The target is dTDP-4-amino-4,6-dideoxyglucose formyltransferase from Mycobacterium bovis.

Target sequence: MTILILTDNVHAHALAVDLQARHGDMDVYQSPIGQLPGVPRCDVAERVAEIVERYDLVLSFHCKQRFPAALIDGVRCVNVHPGFNPYNRGWFPQVFSIIDGQKVGVTIHEIDDQLDHGPIIAQRECAIESWDSSGSVYARLMDIERELVLEHFDAIRDGSYTAKSPATEGNLNLKKDFEQLRRLDLNERGTFGHFLNRLRALTHDDFRNAWFVDASGRKVFVRVVLEPEKPAEA

Starting nanobody binder, numbered sequentially: QLQLVESGGGLVQAGGSLRLSCTASGSAYLMGWFRQGPGKEREFVAVINSSGNLIYYVDSVKGRFTISRDNAKNTLYLQMNSLKSEDTAVYYCAAGNDYESMLLPYWGKGTRVTVSS

Folding the sequences together gives this model.
């Protein structure tokens, strides 16, 4: 069993290296788009025939390069996605789930021709607390991702899992859907909870995601800090 | 355009400690350490985001190394304890400003750590 792991994300790369050390018989590469220092590159669009011949499994751990249809048809391809498919598939699942209350988590699935769509191998939900922001949920998603992959790795490697298509198509969010959230309309009406959810979904560390335009035409950036009164204990 | 300068490398006995520093020319969301041992490929060591709520270590250093940062000084640290000969490497600082893809496009020239037995 020879495995190709493609990753452009530093967290996913660290997991891939740990898997390689534990199990052997795998190659860890970044795509041509990746910017990880000193990590070897593999262009899957140019090397389909070689990959299909050499590898029994291709794992996409946050690979930014799309897998061509010939690759997907020629070798088993599995993706790890920080979303709870089919809910809020695509870009920034934690952002949209903070806003709309749909589940977020980590999904391991077979790759098909649609974004974050193929048959599900395993999932784990991540709870969203009232004090969470995009940044805090994302950090927990990365921890859950590592746990879920390690727990299921033998089944993924051997193909001994049963993958199931979701009962519904769910919904898909694109980069433009996130961009539309960033501008705050000062005349918007809603509940305080609605606005808190919008602002915390747009809060990710020091990034200037959310803004409004004031009466003088100046752009003003908004982030929120949410703090529970006591640490989460019984 | 972000420039990273590592320091603090040197020769240390096995079981000893060493603290690496990396000063960045500006702020960064992600900062981390990679290393390259003699005749080996570059490998991930540790990463931390700007809020400190995402910290990750490769298994081989977990419990021995501590990554931290001082955002006011744009400085990243790696406290290395219980050093082993297999920790001998050039240690590289890396940084990035993209939480969507978690890319690390900027990196320094490295600082050499030699652990003698």
């Amino acid at each position: 069993m020879t495995i190709l792991i493609l990753t452009d994300n530093v967290h996913a790369h660290a997991l891939a290296v740990d898997l390689q050390a534990r199990h052997g018989d795998m190659d860890v590469y970044q795509s041509p788009i990746g910017q990880l220092p000193g990590v070897p590159r593999c262009d899957v669009a140019e090397r389909v025939a070689e990959i299909v011949e050499r590898y029994d499994l291709v794992l996409s751990f946050h690979c930014k390069q799309r897998f061509p249809a010939a690759l997907i048809d020629g070798v088993r391809c599995v993706n790890v996605h920080p979303g709870f498919n089919p809910y809020n598939r695509g870009w920034f699942p934690q952002v949209f789930s903070i806003i709309d209350g749909q589940k977020v988590g980590v999904t391991i699935h077979e790759i098909d021709d649609q974004l974050d769509h193929g048959p599900i191998i395993a999932q784990r939900e991540c709870a969203i607390e009232s004090w969470d922001s995009s940044g805090s949920v994302y950090a927990r998603l990365m921890d859950i991702e590592r746990e879920l992959v390690l727990e299921h790795f033998d089944a993924i490697r051997d193909g001994s899992y049963t993958a199931k298509s979701p009962a519904t198509e769910g919904n898909l969010n694109l980069k433009k859907d996130f961009e539309q959230l960033r501008r705050l309309d000062l005349n918007e009406r809603g509940t305080f909870g609605h606005f808190l959810n919008r602002l915390r979904a747009l809060t990710h560390d020091d990034f200037r995601n959310a803004w409004f335009v004031d009466a003088s035409g100046r752009k003003v950036f908004v982030r929120v800090v949410l703090e529970p009164e006591k640490p989460a204990e019984a | 355009q972000l420039q990273l300068v590592e320091s603090g490398g040197g020769l240390v006995q096995a079981g000893g400690s060493l603290r690496l520093s990396c000063t960045a020319s500006g702020s960064a969301y992600l900062m981390g350490w990679f290393r390259q041992g003699p005749g080996k490929e570059r490998e991930f060591v540790a990463v931390i985001n700007s809020s400190g709520n995402l910290i990750y270590y490769v298994d081989s250093v977990k419990g021995r190394f501590t990554i931290s940062r001082d955002n006011a000084k744009n400085t990243l640290y790696l406290q290395m304890n219980s050093l082993k000969s297999e920790d001998t490497a050039v240690y590289y600082c890396a940084a990035g400003n993209d939480y969507e893809s978690m890319l690390l496009p900027y990196w320094g020239k490295g600082t050499r750590v030699t652990v003698s037995s």

All structures and binding outcomes here are computed, not measured.

## Candidate 1

Asn97Ala and Met102Tyr replace binder residues that, respectively, graze target Phe207 and rest against target Asn9 and Val10. The prediction: a worse binder. No reliable placement emerges, so contacts cannot explain it. The starting design remains the incumbent.

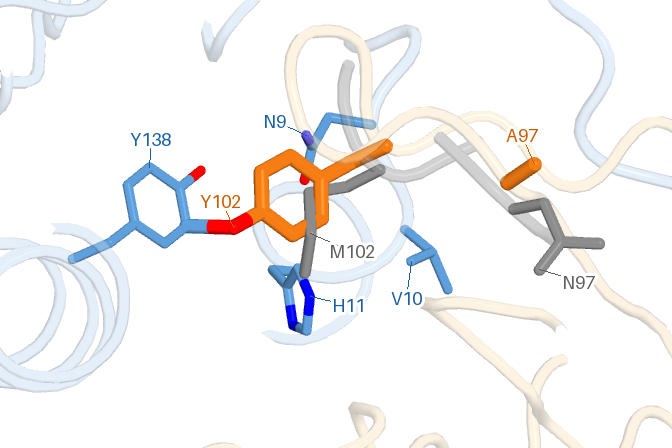
Met102Tyr and Asn97Ala, old side chains gray and new ones orange, with target Asn9, Val10, His11 and Tyr138 in blue. Only one of the repeated predictions is pictured each time, with dashes for its possible hydrogen bonds; the description keeps to bonds found in a majority of the models.

## Candidate 2

Glu100Asp shortens an acid touching target Trp91 and Phe92; Ser101Asn enlarges a residue against target Lys64. Carrying both, the binder is expected to attach slightly more firmly and becomes the incumbent. Asp100 keeps both aromatic contacts, while Asn101 adds a possibly helpful hydrogen bond to Lys64.

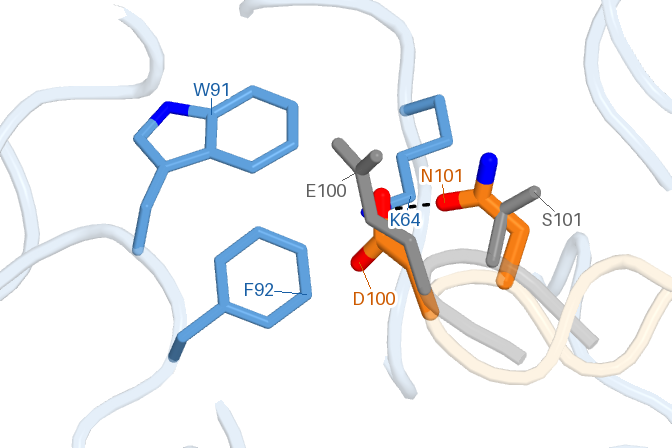
Glu100Asp and Ser101Asn with target Lys64, Trp91 and Phe92.

## Candidate 3

Leu104Phe and Pro105Asp alter residues touching target Val10 and Gln35, respectively. The sequence containing them is predicted to bind far more loosely. Its placement is uncertain; added bulk or lost proline rigidity might disturb the loop.

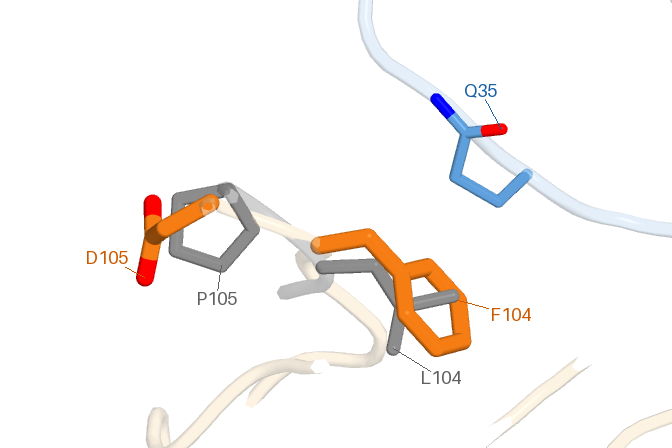
Leu104Phe and Pro105Asp near target Gln35, with the old binder overlaid on the new pose.

## Candidate 4

Tyr99Phe removes the hydroxyl from a residue hydrogen-bonded to target Asn209, and Met102Asp puts an acid where methionine meets target Asn9, Val10 and Tyr138. Together: a better predicted binder, and the new incumbent.

Phe99 nestles among target Phe92, Phe178, His204, Phe207 and Asn209, largely aromatic surroundings that plausibly suit it. Asp102 hydrogen-bonds to Asn9 and Tyr138. Either mutation could supply the gain.

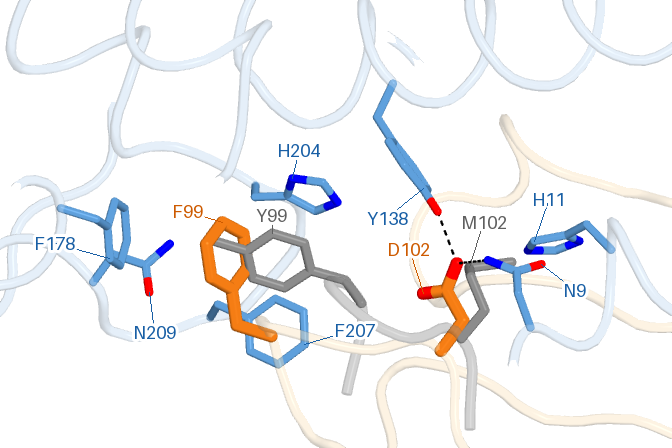
Tyr99Phe and Met102Asp with target Asn9, Tyr138, Phe178, Phe207 and Asn209.

## Candidate 5

Asn49Tyr and Asn101Asp replace asparagines at the fringes of target Asp205 and Lys64, respectively. With these, the binder is expected to attach far less firmly. Without a dependable modelled complex, the cause stays open.

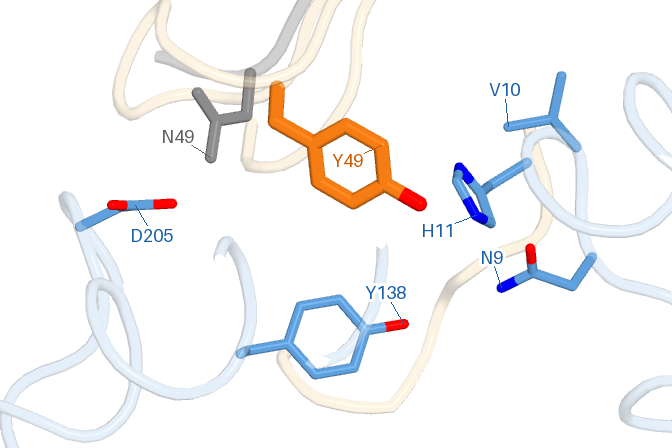
Asn49Tyr with target Asn9, Val10, His11, Tyr138 and Asp205.

## Candidate 6

Tyr29Val, Leu30Asn and Asp102Met come together. Beforehand, Tyr29 hydrogen-bonds to target His204, Leu30 brushes target Val10, and Asp102 bonds to target Asn9 and Tyr138. This sequence is predicted to bind far more tightly and becomes the incumbent.

Val29 fits against target Asp205, Asp206 and Phe207, Asn30 skims target His11 and Phe207, and Met102 spans Asn9, His11, Tyr138 and Phe207. Binder Asn49 gains a hydrogen bond to Asp205 as binder Ser50 and Ser51 each lose one. A smaller residue 29 may let the loops resettle, though its effect is not isolated.

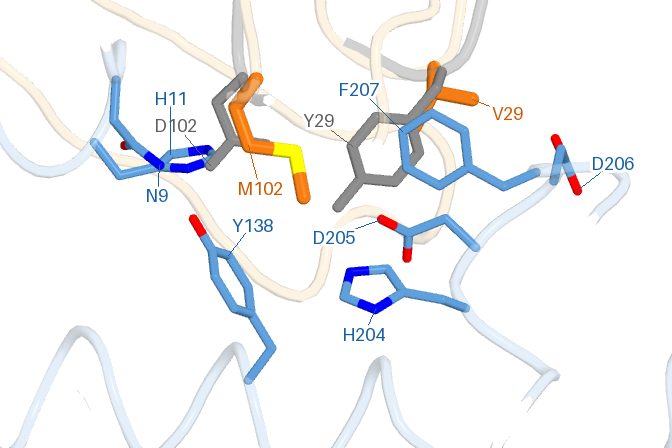
Asp102Met and Tyr29Val with target Asn9, His11, Tyr138 and His204 through Phe207.

## Candidate 7

Val29Tyr and Met102Trp enlarge two of those new residues, while Leu103Gly removes a side chain touching target Asp8, Gly34 and Gln35. The computed result: essentially no change in binding, so the incumbent stays.

Tyr29 hydrogen-bonds to target His204 and Asp205, Trp102 makes a backbone hydrogen bond with target Val10, and Gly103 retains little contact. Gains and losses may cancel.

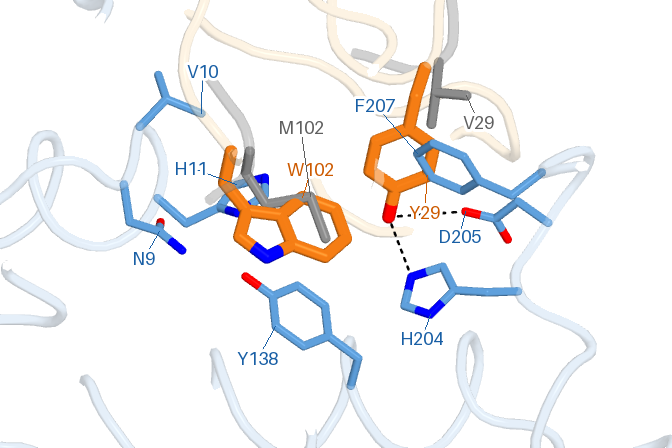
Met102Trp and Val29Tyr with target Val10, Tyr138, His204, Asp205 and Phe207.

## Candidate 8

Tyr56Asn replaces a ring hydrogen-bonded to target Met142 and Asp143; Met102Val shortens the chain reaching target Tyr138 and Phe207. Carrying these, the binder is expected to attach slightly less firmly.

Those contacts disappear, although Asn56 hydrogen-bonds to target His11 and the Val102 backbone to target Val10. The new bonds may partly offset the shorter reach.

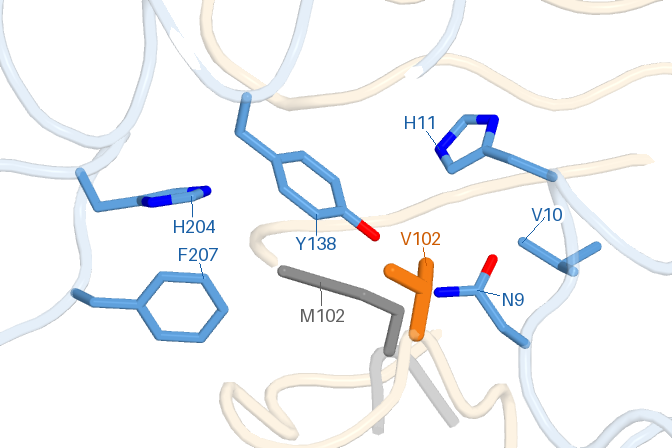
Met102Val with target Asn9, Val10, His11, Tyr138 and Phe207.

## Candidate 9

Val29Tyr changes the valine beside target Asp205 through Phe207, and Phe99Tyr returns a hydroxyl to the ring in the target's aromatic pocket. The sequence containing both is predicted to bind more loosely.

Tyr29 hydrogen-bonds to the backbone of target Asp206, and Tyr99 to target Ser134. These bonds may not repay the cost of pulling hydroxyls out of water, and binder Ser50 loses its bond to Asp206.

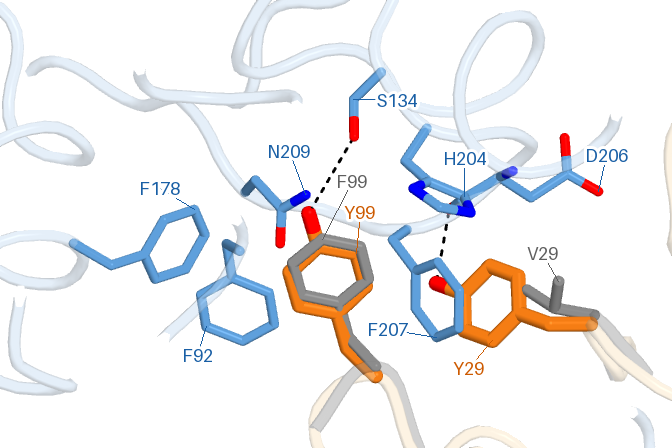
Phe99Tyr and Val29Tyr with target Phe92, Ser134, Phe178, Asp206 and Phe207.

## Candidate 10

Ser50Tyr, Leu54Phe and Met102Trp each introduce a ring. Ser50 hydrogen-bonds to target Asp206, Leu54 lies against target His11, Tyr138, Ala139 and Met142, and Met102 also meets His11 and Tyr138. All three together: a far worse predicted binder. Crowding is conceivable, but no trustworthy pose confirms it.

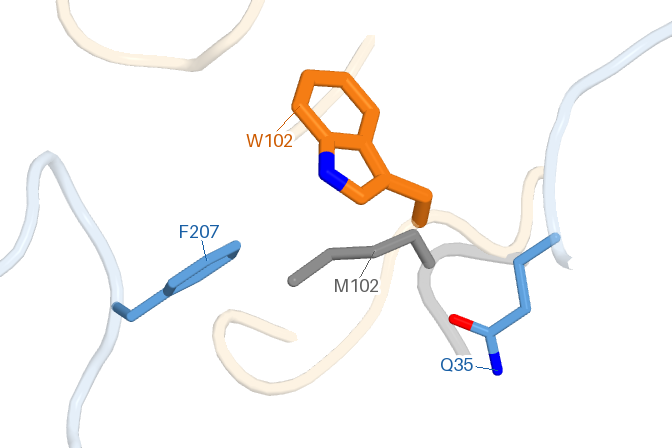
Met102Trp with target Gln35 and Phe207, the old binder superimposed on the new pose.

## Candidate 11

Val29Tyr and Asn30Leu restore two starting residues, where valine meets target Asp205 through Phe207 and asparagine skims target His11. So changed, the binder is expected to attach far less firmly.

Tyr29 regains its bond to target His204 and Leu30 makes only glancing contact, while binder Arg42, Asn49 and Leu54 lose packing. Because Met102 stays, this reversal suggests that the pair at 29 and 30 drives much of candidate 6's gain.

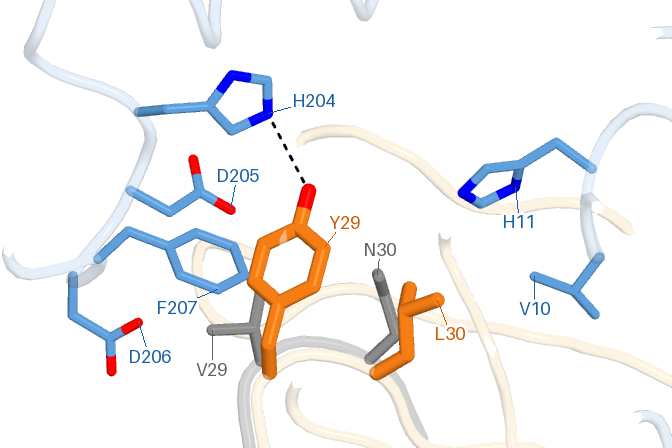
Val29Tyr and Asn30Leu with target Val10, His11 and His204 through Phe207.

## Candidate 12

Met102Asp replaces the chain spanning target Asn9, His11, Tyr138 and Phe207; Leu103Gly removes the one beside target Asp8, Gly34 and Gln35. This sequence is predicted to bind more tightly and takes over as incumbent.

Asp102 hydrogen-bonds to Asn9 and pairs backbones with target Val10. Gly103 hardly reaches the target, but its flexibility may help the backbone of binder Asp100 form its new bond to target Lys64.

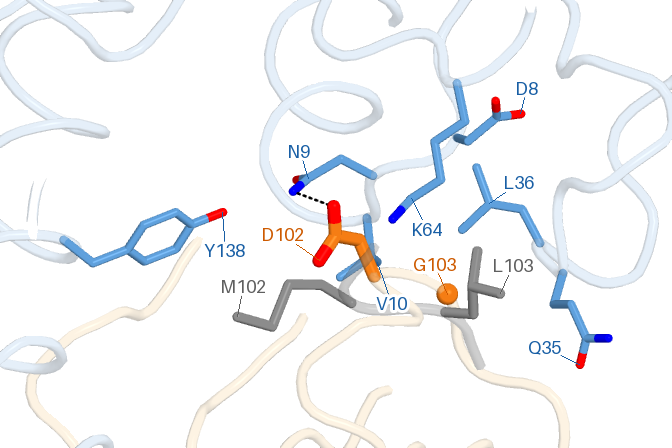
Met102Asp and Leu103Gly with target Asp8, Asn9, Val10, Gln35 and Lys64.

## Candidate 13

Val29Tyr again replaces the valine along target Asp205 through Phe207, now with Asp98Tyr at a residue grazing Phe207. The modelled outcome: a worse binder.

Tyr29 hydrogen-bonds to target His204 and Asp205, and Tyr98 stays peripheral. Binder Lys62 loses a salt bridge to target Asp18, but the local contacts do not explain the decline.

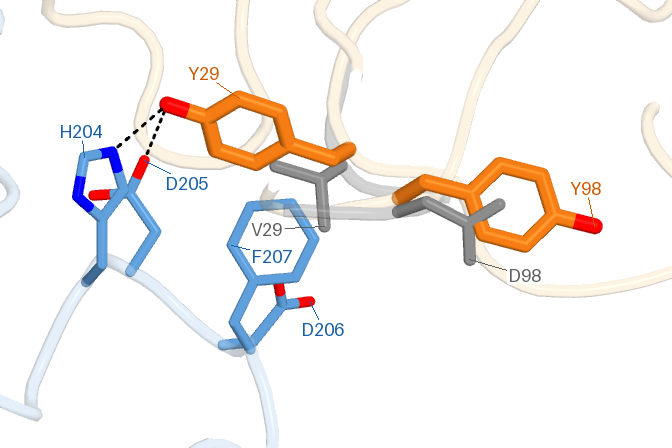
Val29Tyr and Asp98Tyr with target His204 through Phe207.

## Candidate 14

Asn101Ser trims a residue lightly contacting target Gln35 and Lys64; Asp102Met replaces the acid bonded to target Asn9. Carrying both, the binder is expected to attach slightly more firmly and becomes the incumbent.

Ser101 leans against Lys64 and bonds through its backbone to Asn9. Met102 keeps the backbone bond to target Val10 while reaching target His11, Tyr138, His204 and Phe207, perhaps combining good backbone geometry with broader packing.

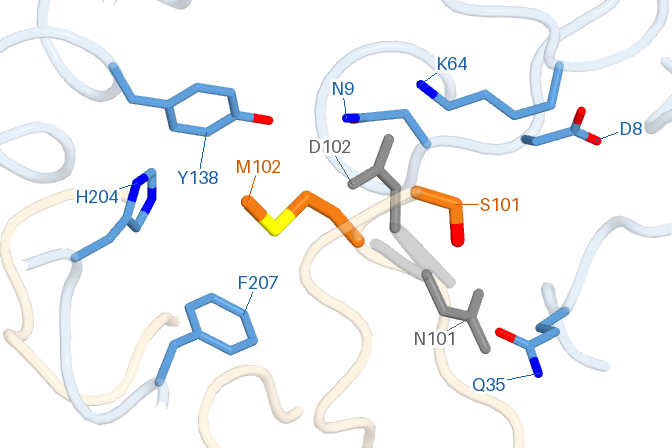
Asp102Met and Asn101Ser with target Asn9, Lys64, Tyr138, His204 and Phe207.

## The resulting design

Candidate 14 is the best overall, with a confidently modelled interface and far better predicted binding than the start. It retains Tyr29Val, Leu30Asn, Tyr99Phe, Glu100Asp and Leu103Gly.

Final sequence: QLQLVESGGGLVQAGGSLRLSCTASGSAVNMGWFRQGPGKEREFVAVINSSGNLIYYVDSVKGRFTISRDNAKNTLYLQMNSLKSEDTAVYYCAAGNDFDSMGLPYWGKGTRVTVSS

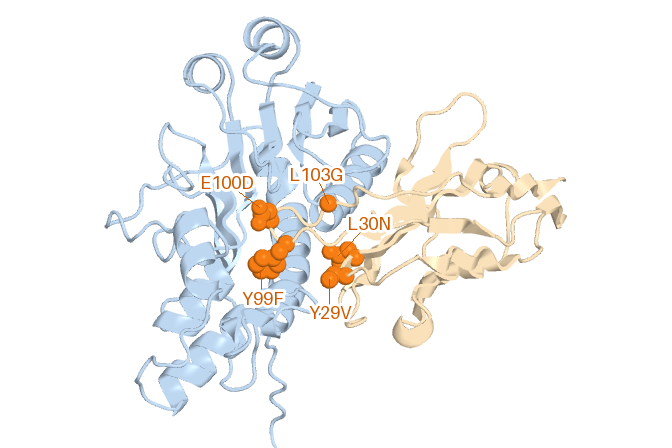
The final complex, target pale blue and binder pale orange, with side chains that differ from the start as orange spheres.

The predictions favor compact Val29 beside target Asp205 through Phe207, paired with Asn30, and Phe99 in the aromatic pocket. Short, acidic Asp100 forms a salt bridge with target Lys175. Methionine or aspartate suits binder position 102, with flexible Gly103 next door. Binder Leu54 and Tyr56 supply hydrophobic surface around target His11 and Met142, as Phe44 and Leu104 do at target Val10, while small polar residues at 49 through 51 hydrogen-bond to target Asp205 and Asp206.

The predictions generally disfavor tyrosine at binder position 29, despite its hydrogen bonds, along with combinations that put rings at 49, 50, 54 or 104. No candidate with a ring at 102 improves predicted binding. Since every candidate changes several residues, these preferences are inferred from combinations.